This site on the growth inhibitor MazF from Euryarchaeota poses a mixed chemical problem: hydrophobic side chains lie among arginines, an aspartate and loops rich in serine and threonine. A binder must cover the greasy surface while giving partners to the polar groups it shields from water.

The target is: MRRSRGDIWFVDLADARGHEQSGLRPAVVLAVSHGGMTIVVPLTTTPAAFSFPHTHGIERSSQNGLSSNSAALVFQIVALSQDRFVRKIGRCSVEDMEAIRVLLKDLLLLE

The starting nanobody is: DVQLVESGGGLVQPGGSLRLSCAASESVDVNHPSAWYRQGPGEQRELVAVIDAKGITTYADSVKGRFTISRDNAKNMVYLLMSNLRPEDTAVYYCNRGEGIPWGQGTQVTVSS

The structures and binding effects described here are computed, not measured, however plausible they look. Numbering is sequential along each chain rather than by an antibody scheme. Every substitution is in the binder, and each mutant is compared with the parent sequence, the best design so far.

## Mutant 1

What do G98K and E99L do in CDR3, where the G98 backbone hydrogen-bonds to target Q21 and E99 forms a salt bridge with target R25?

Computed binding goes down sharply, and no reliable pose emerges. Removing a negative charge and adding a positive one near arginine is a likely cause, though the two effects cannot be separated.

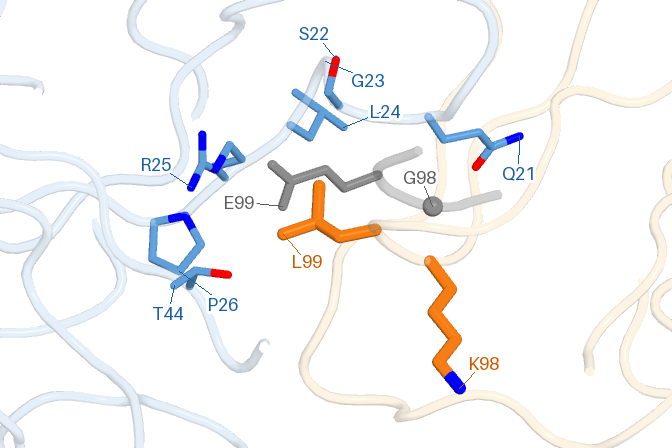
G98K and E99L near target Q21 and R25, with old side chains gray, new ones orange and target residues blue. Only one of the repeated predictions is pictured each time, with dashes for its possible hydrogen bonds; the discussion ignores those that don't recur across predictions.

## Mutant 2

In CDR1, A35 only grazes target L24. What happens when A35G removes its methyl group?

The substitution is predicted to be neutral, and the parent sequence stays. G35 makes no steady contact, while binder N96 gains a hydrogen bond to target Q21. The methyl apparently contributes little.

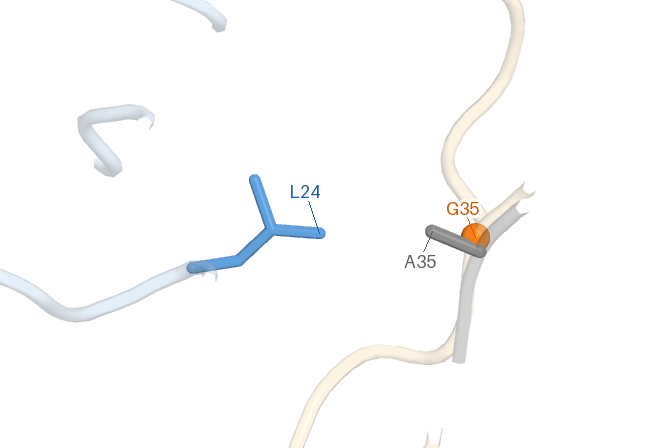
A35G beside target L24.

## Mutant 3

N31 in CDR1 rests against target S67 and hydrogen-bonds to target S68. How does N31D fare?

Computed binding is about unchanged, and the substitution is not kept. Aspartate preserves both contacts, probably because it matches asparagine in size and also accepts hydrogen bonds.

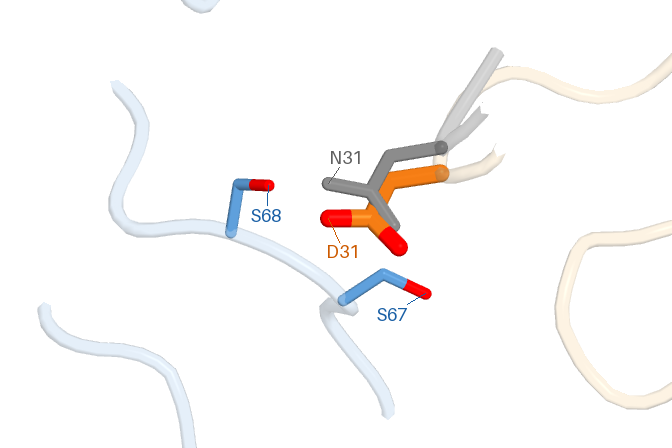
N31D beside target S67 and S68.

## Mutant 4

What follows when T58M lengthens a CDR2 side chain lying against target V86?

It is predicted to be strongly deleterious. The binder has no dependable placement, so contacts cannot explain the result, but methionine may be too long for this spot.

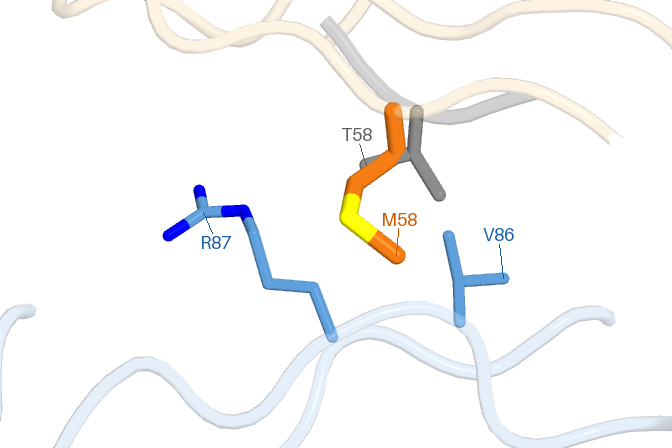
T58M near target V86 and R87.

## Mutant 5

N31 meets target S67 and S68, and T58 meets target V86. What do N31R and T58S do together?

Computed binding goes down steeply, leaving the pose uncertain. Arginine may crowd the serine loop, or serine may miss the packing of threonine's methyl group.

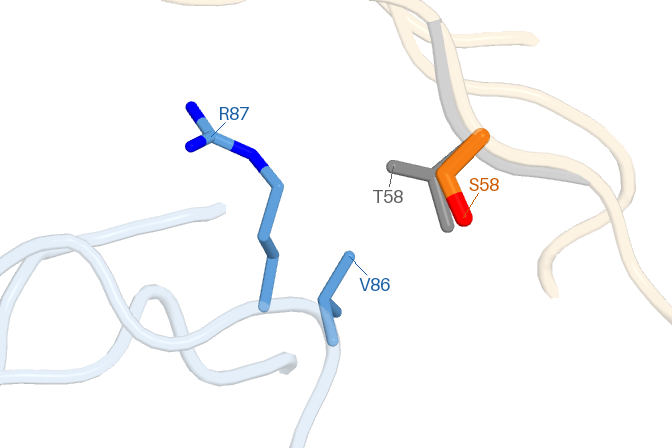
T58S, laid onto the parent sequence's pose, near target V86 and R87.

## Mutant 6

What does E99A do alone, trimming the residue that pairs with target R25?

The substitution is predicted to be deleterious, and no convincing complex results. Alanine has neither the charge nor the reach for a salt bridge, which suggests that this pairing helps anchor CDR3.

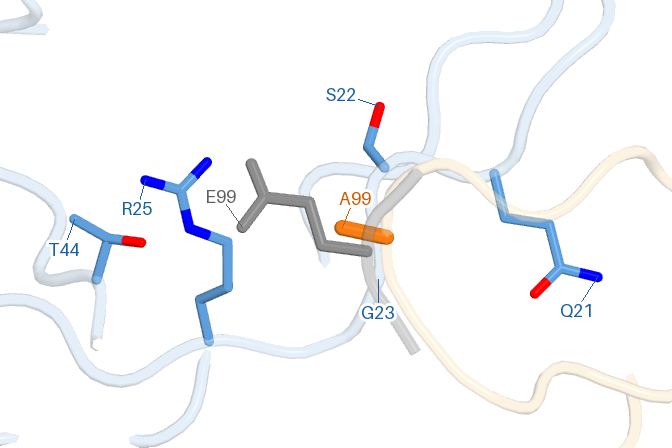
E99A near target R25 and T44.

## Mutant 7

H32 in CDR1 lightly brushes target L24. How does H32Q compare?

Computed binding goes up, and this mutant becomes the parent sequence. Q32 hydrogen-bonds to target T45. Its flexible amide probably reaches a polar partner that the rigid histidine ring cannot.

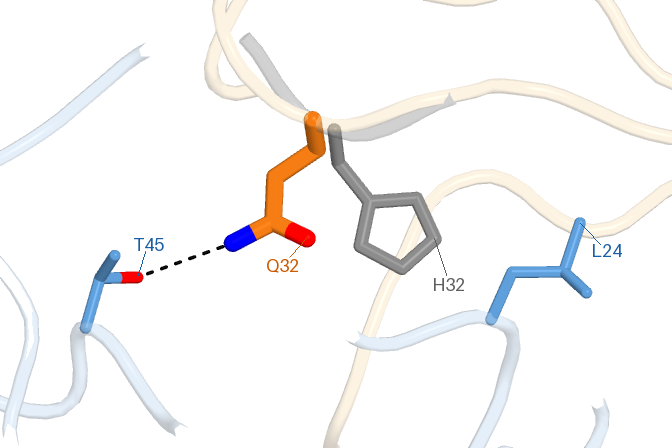
H32Q near target L24 and T45.

## Mutant 8

D29 in CDR1 skims target T45, while E99 now hydrogen-bonds to target T44 besides pairing with R25. What comes of D29F with E99V?

The pair is predicted to be strongly deleterious, with no trustworthy pose. Valine cannot make glutamate's polar contacts, a plausible cause, although phenylalanine may add to the cost.

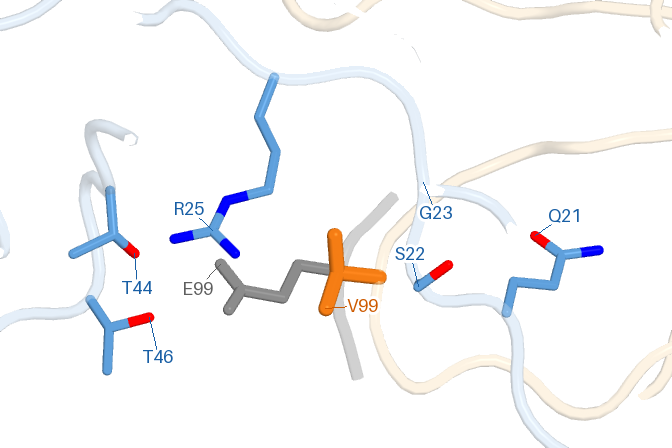
E99V near target R25 and T44.

## Mutant 9

What if N31R and T58R replace the hydrogen-bond partner of target S68 and the packing partner of target V86?

Computed binding goes far down, and the binder's position is unresolved. Two long, positive side chains may fit poorly on a surface already bearing arginines, but neither is tested alone.

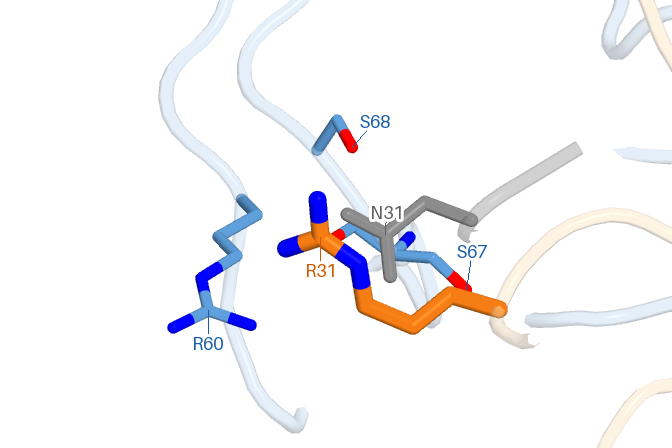
N31R near target R60, S67 and S68.

## Mutant 10

How does E99H fare, putting a polar ring where glutamate engages target R25 and T44?

The predicted effect is strongly deleterious. H99 touches target S22 and hydrogen-bonds to target T44 and T46, but loses R25. Hydrogen bonds apparently cannot make up for the charge pair.

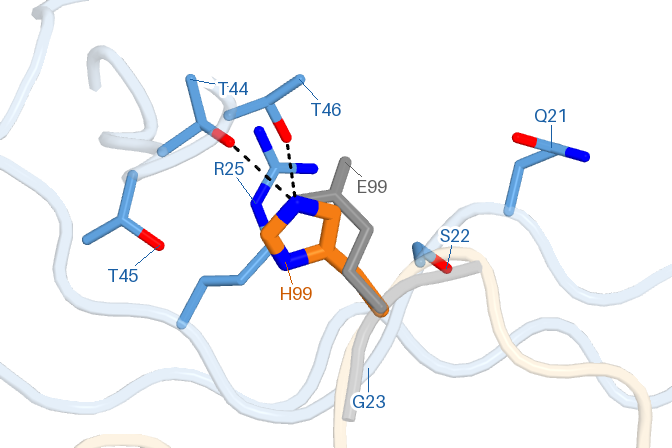
E99H near target S22, R25, T44 and T46.

## Mutant 11

T57 in CDR2 has no lasting target contact, and G100 in CDR3 shares a backbone hydrogen bond with target Q21. What do T57I and G100N bring?

Together they are predicted to be beneficial, and both enter the parent sequence. I57 still has no steady partner, while N100 hydrogen-bonds to target T46 instead of Q21. A further link to the threonine loop is a plausible reason, but neither substitution is isolated.

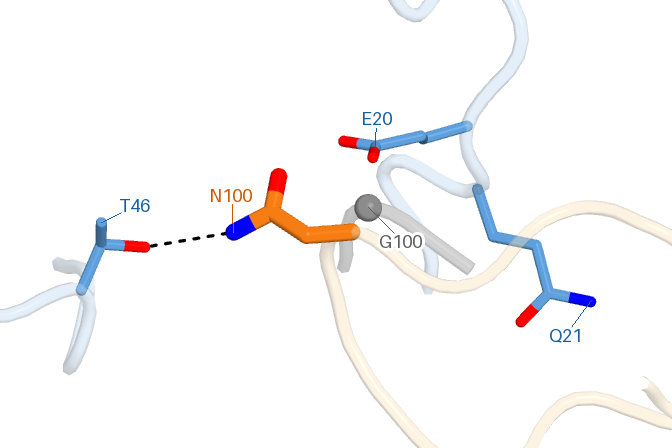
G100N near target Q21 and T46.

## Mutant 12

I56 in CDR2 leans on target R87, and E99 engages target R25, T44 and the T45 backbone. What happens with I56L and E99Q?

Computed binding goes down sharply. L56 still meets R87, and binder W103 gains contact with target H19 and E20. Q99 still touches R25 and hydrogen-bonds to T44, but lacks the salt bridge and the T45 bond. Since glutamine nearly matches glutamate in shape, lost charge is the likely cause, though I56L may contribute.

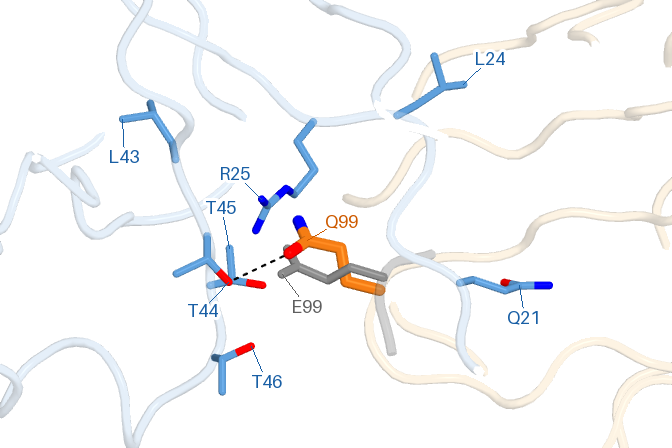
E99Q near target R25, T44 and T45.

## Mutant 13

G98 now has no steady contact with the target. What does G98D do?

It is predicted to be deleterious. D98 finds no partner either, and framework L47 loses contact with target L24. Local contacts offer no explanation; glycine may permit a loop shape that larger residues resist.

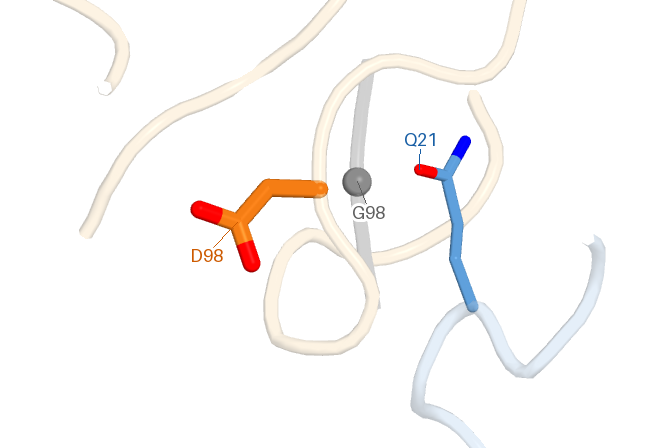
G98D near target Q21.

## Mutant 14

N31 sits against target S67, and K54 in CDR2 just reaches target G65 and S67. How do N31L and K54F fare?

Computed binding goes down. The L31 backbone hydrogen-bonds to S67, and F54 lies against the same serine. This polar loop may offer little reward for hydrophobic side chains, though either substitution could be responsible.

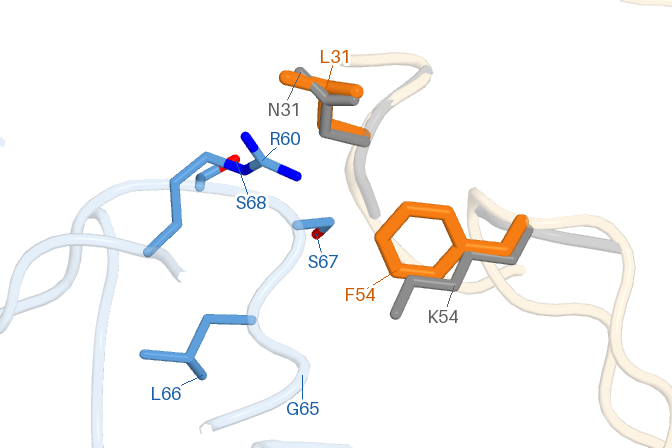
N31L and K54F near target G65, S67 and S68.

## Mutant 15

What happens when A35T enlarges the alanine that grazes target L24?

The substitution is predicted to be beneficial and joins the parent sequence. T35 settles against L24, although binder L47 loses its own contact with that leucine. The branched side chain probably fills space that alanine and glycine leave empty.

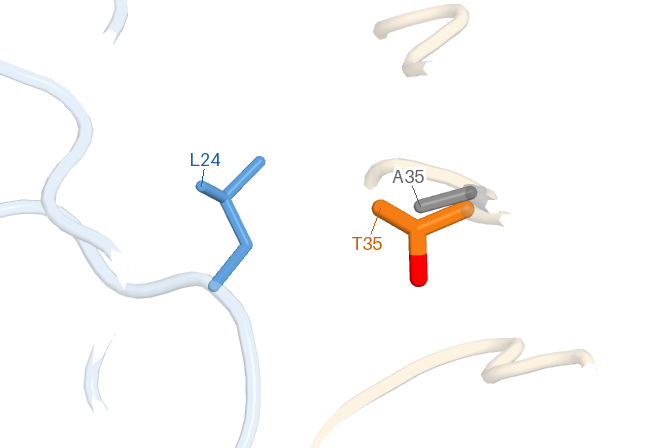
A35T beside target L24.

## Mutant 16

With T35 resting on target L24, what is the effect of T35S?

Computed binding goes down. S35 has no steady contact, and binder L47 no longer touches target D12. Serine keeps the hydroxyl but lacks the methyl, so threonine's advantage probably lies in packing.

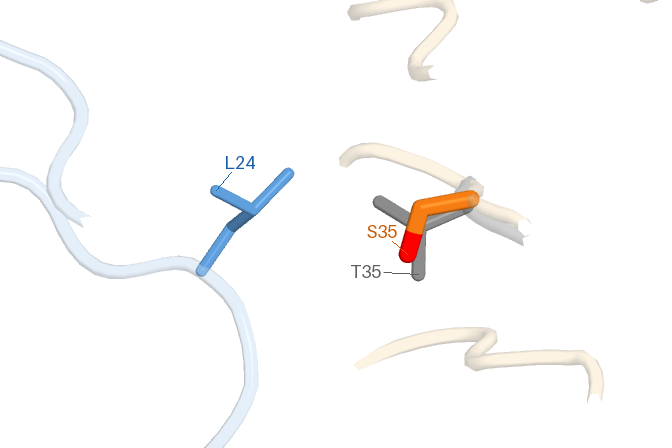
T35S beside target L24.

## Mutant 17

T58 contacts target V86, while N96 in CDR3 hardly reaches target G23. What do T58P and N96Y change?

The combination is predicted to be strongly deleterious. P58 still meets V86, and Y96 covers target G23 and L24, hydrogen-bonding to the L24 backbone. Elsewhere, binder Q32 switches from target T45 to S67, and binder N31 and T35 lose their packing, despite new contacts from binder D52 and N100. Tyrosine's bulk or proline's rigid backbone may push the interface out of register.

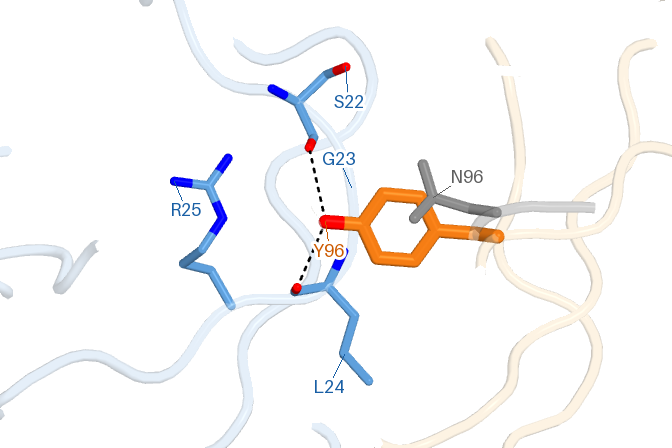
N96Y near target G23 and L24.

## Mutant 18

A53 in CDR2 makes only glancing contact with target S67. What does A53L do?

Computed binding goes down steeply. L53 presses on S67, and binder N31 trades its packing there for a backbone hydrogen bond. Binder D52 loses target F10, and E99 loses its salt bridge with target R25. The added bulk probably shifts the binder, gaining a local contact at the expense of a distant anchor.

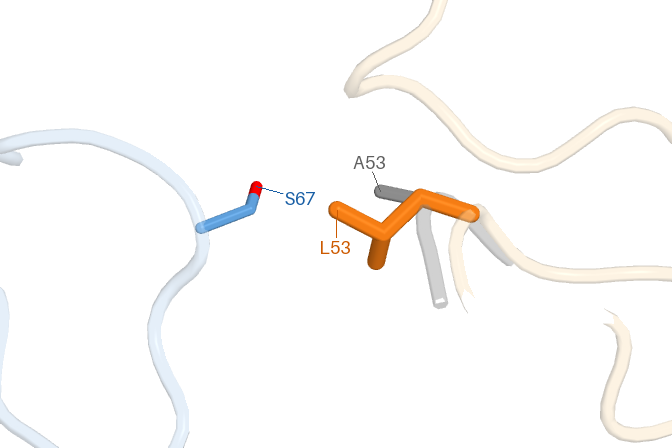
A53L beside target S67.

## What the predictions favor

The best design carries H32Q, A35T, T57I and G100N. Its computed binding is far better than that of the starting nanobody, and its interface is confidently modelled.

Its sequence is: DVQLVESGGGLVQPGGSLRLSCAASESVDVNQPSTWYRQGPGEQRELVAVIDAKGIITYADSVKGRFTISRDNAKNMVYLLMSNLRPEDTAVYYCNRGENIPWGQGTQVTVSS

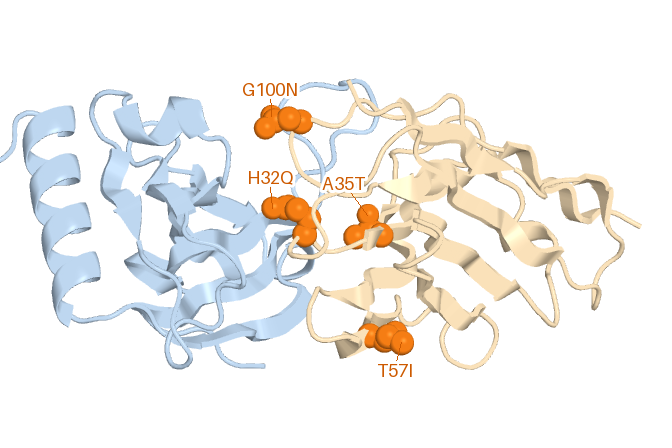
The final complex, with MazF pale blue, the binder pale orange and side chains that differ from the start as orange spheres.

On the polar part of this site, the predictions favor glutamate at binder position 99, pairing with target R25 and hydrogen-bonding to target T44 and T45. Amides suit the neighboring loop: binder Q32 reaches T45, and N100, tested only with I57, reaches T46. Binder D52 pairs with target R87 and binder Y37 hydrogen-bonds to target D12, though neither is varied here.

For packing, the predictions favor compact side chains. Binder P33, T35 and V50 gather around target L24, with threonine preferred at 35 over smaller residues. Binder L47 and T58 meet target V86, and binder I56 lies against target R87.

They argue against replacing E99, putting leucine at 53 or adding charge at 98. Every mutant that alters T58 also fares much worse, although only methionine is tested alone. At binder position 31, asparagine or aspartate suits the target's serine loop, while bulkier residues appear only in unfavorable pairs. An extra contact is predicted to be a poor trade when it disturbs the charge pairing and close packing already in place.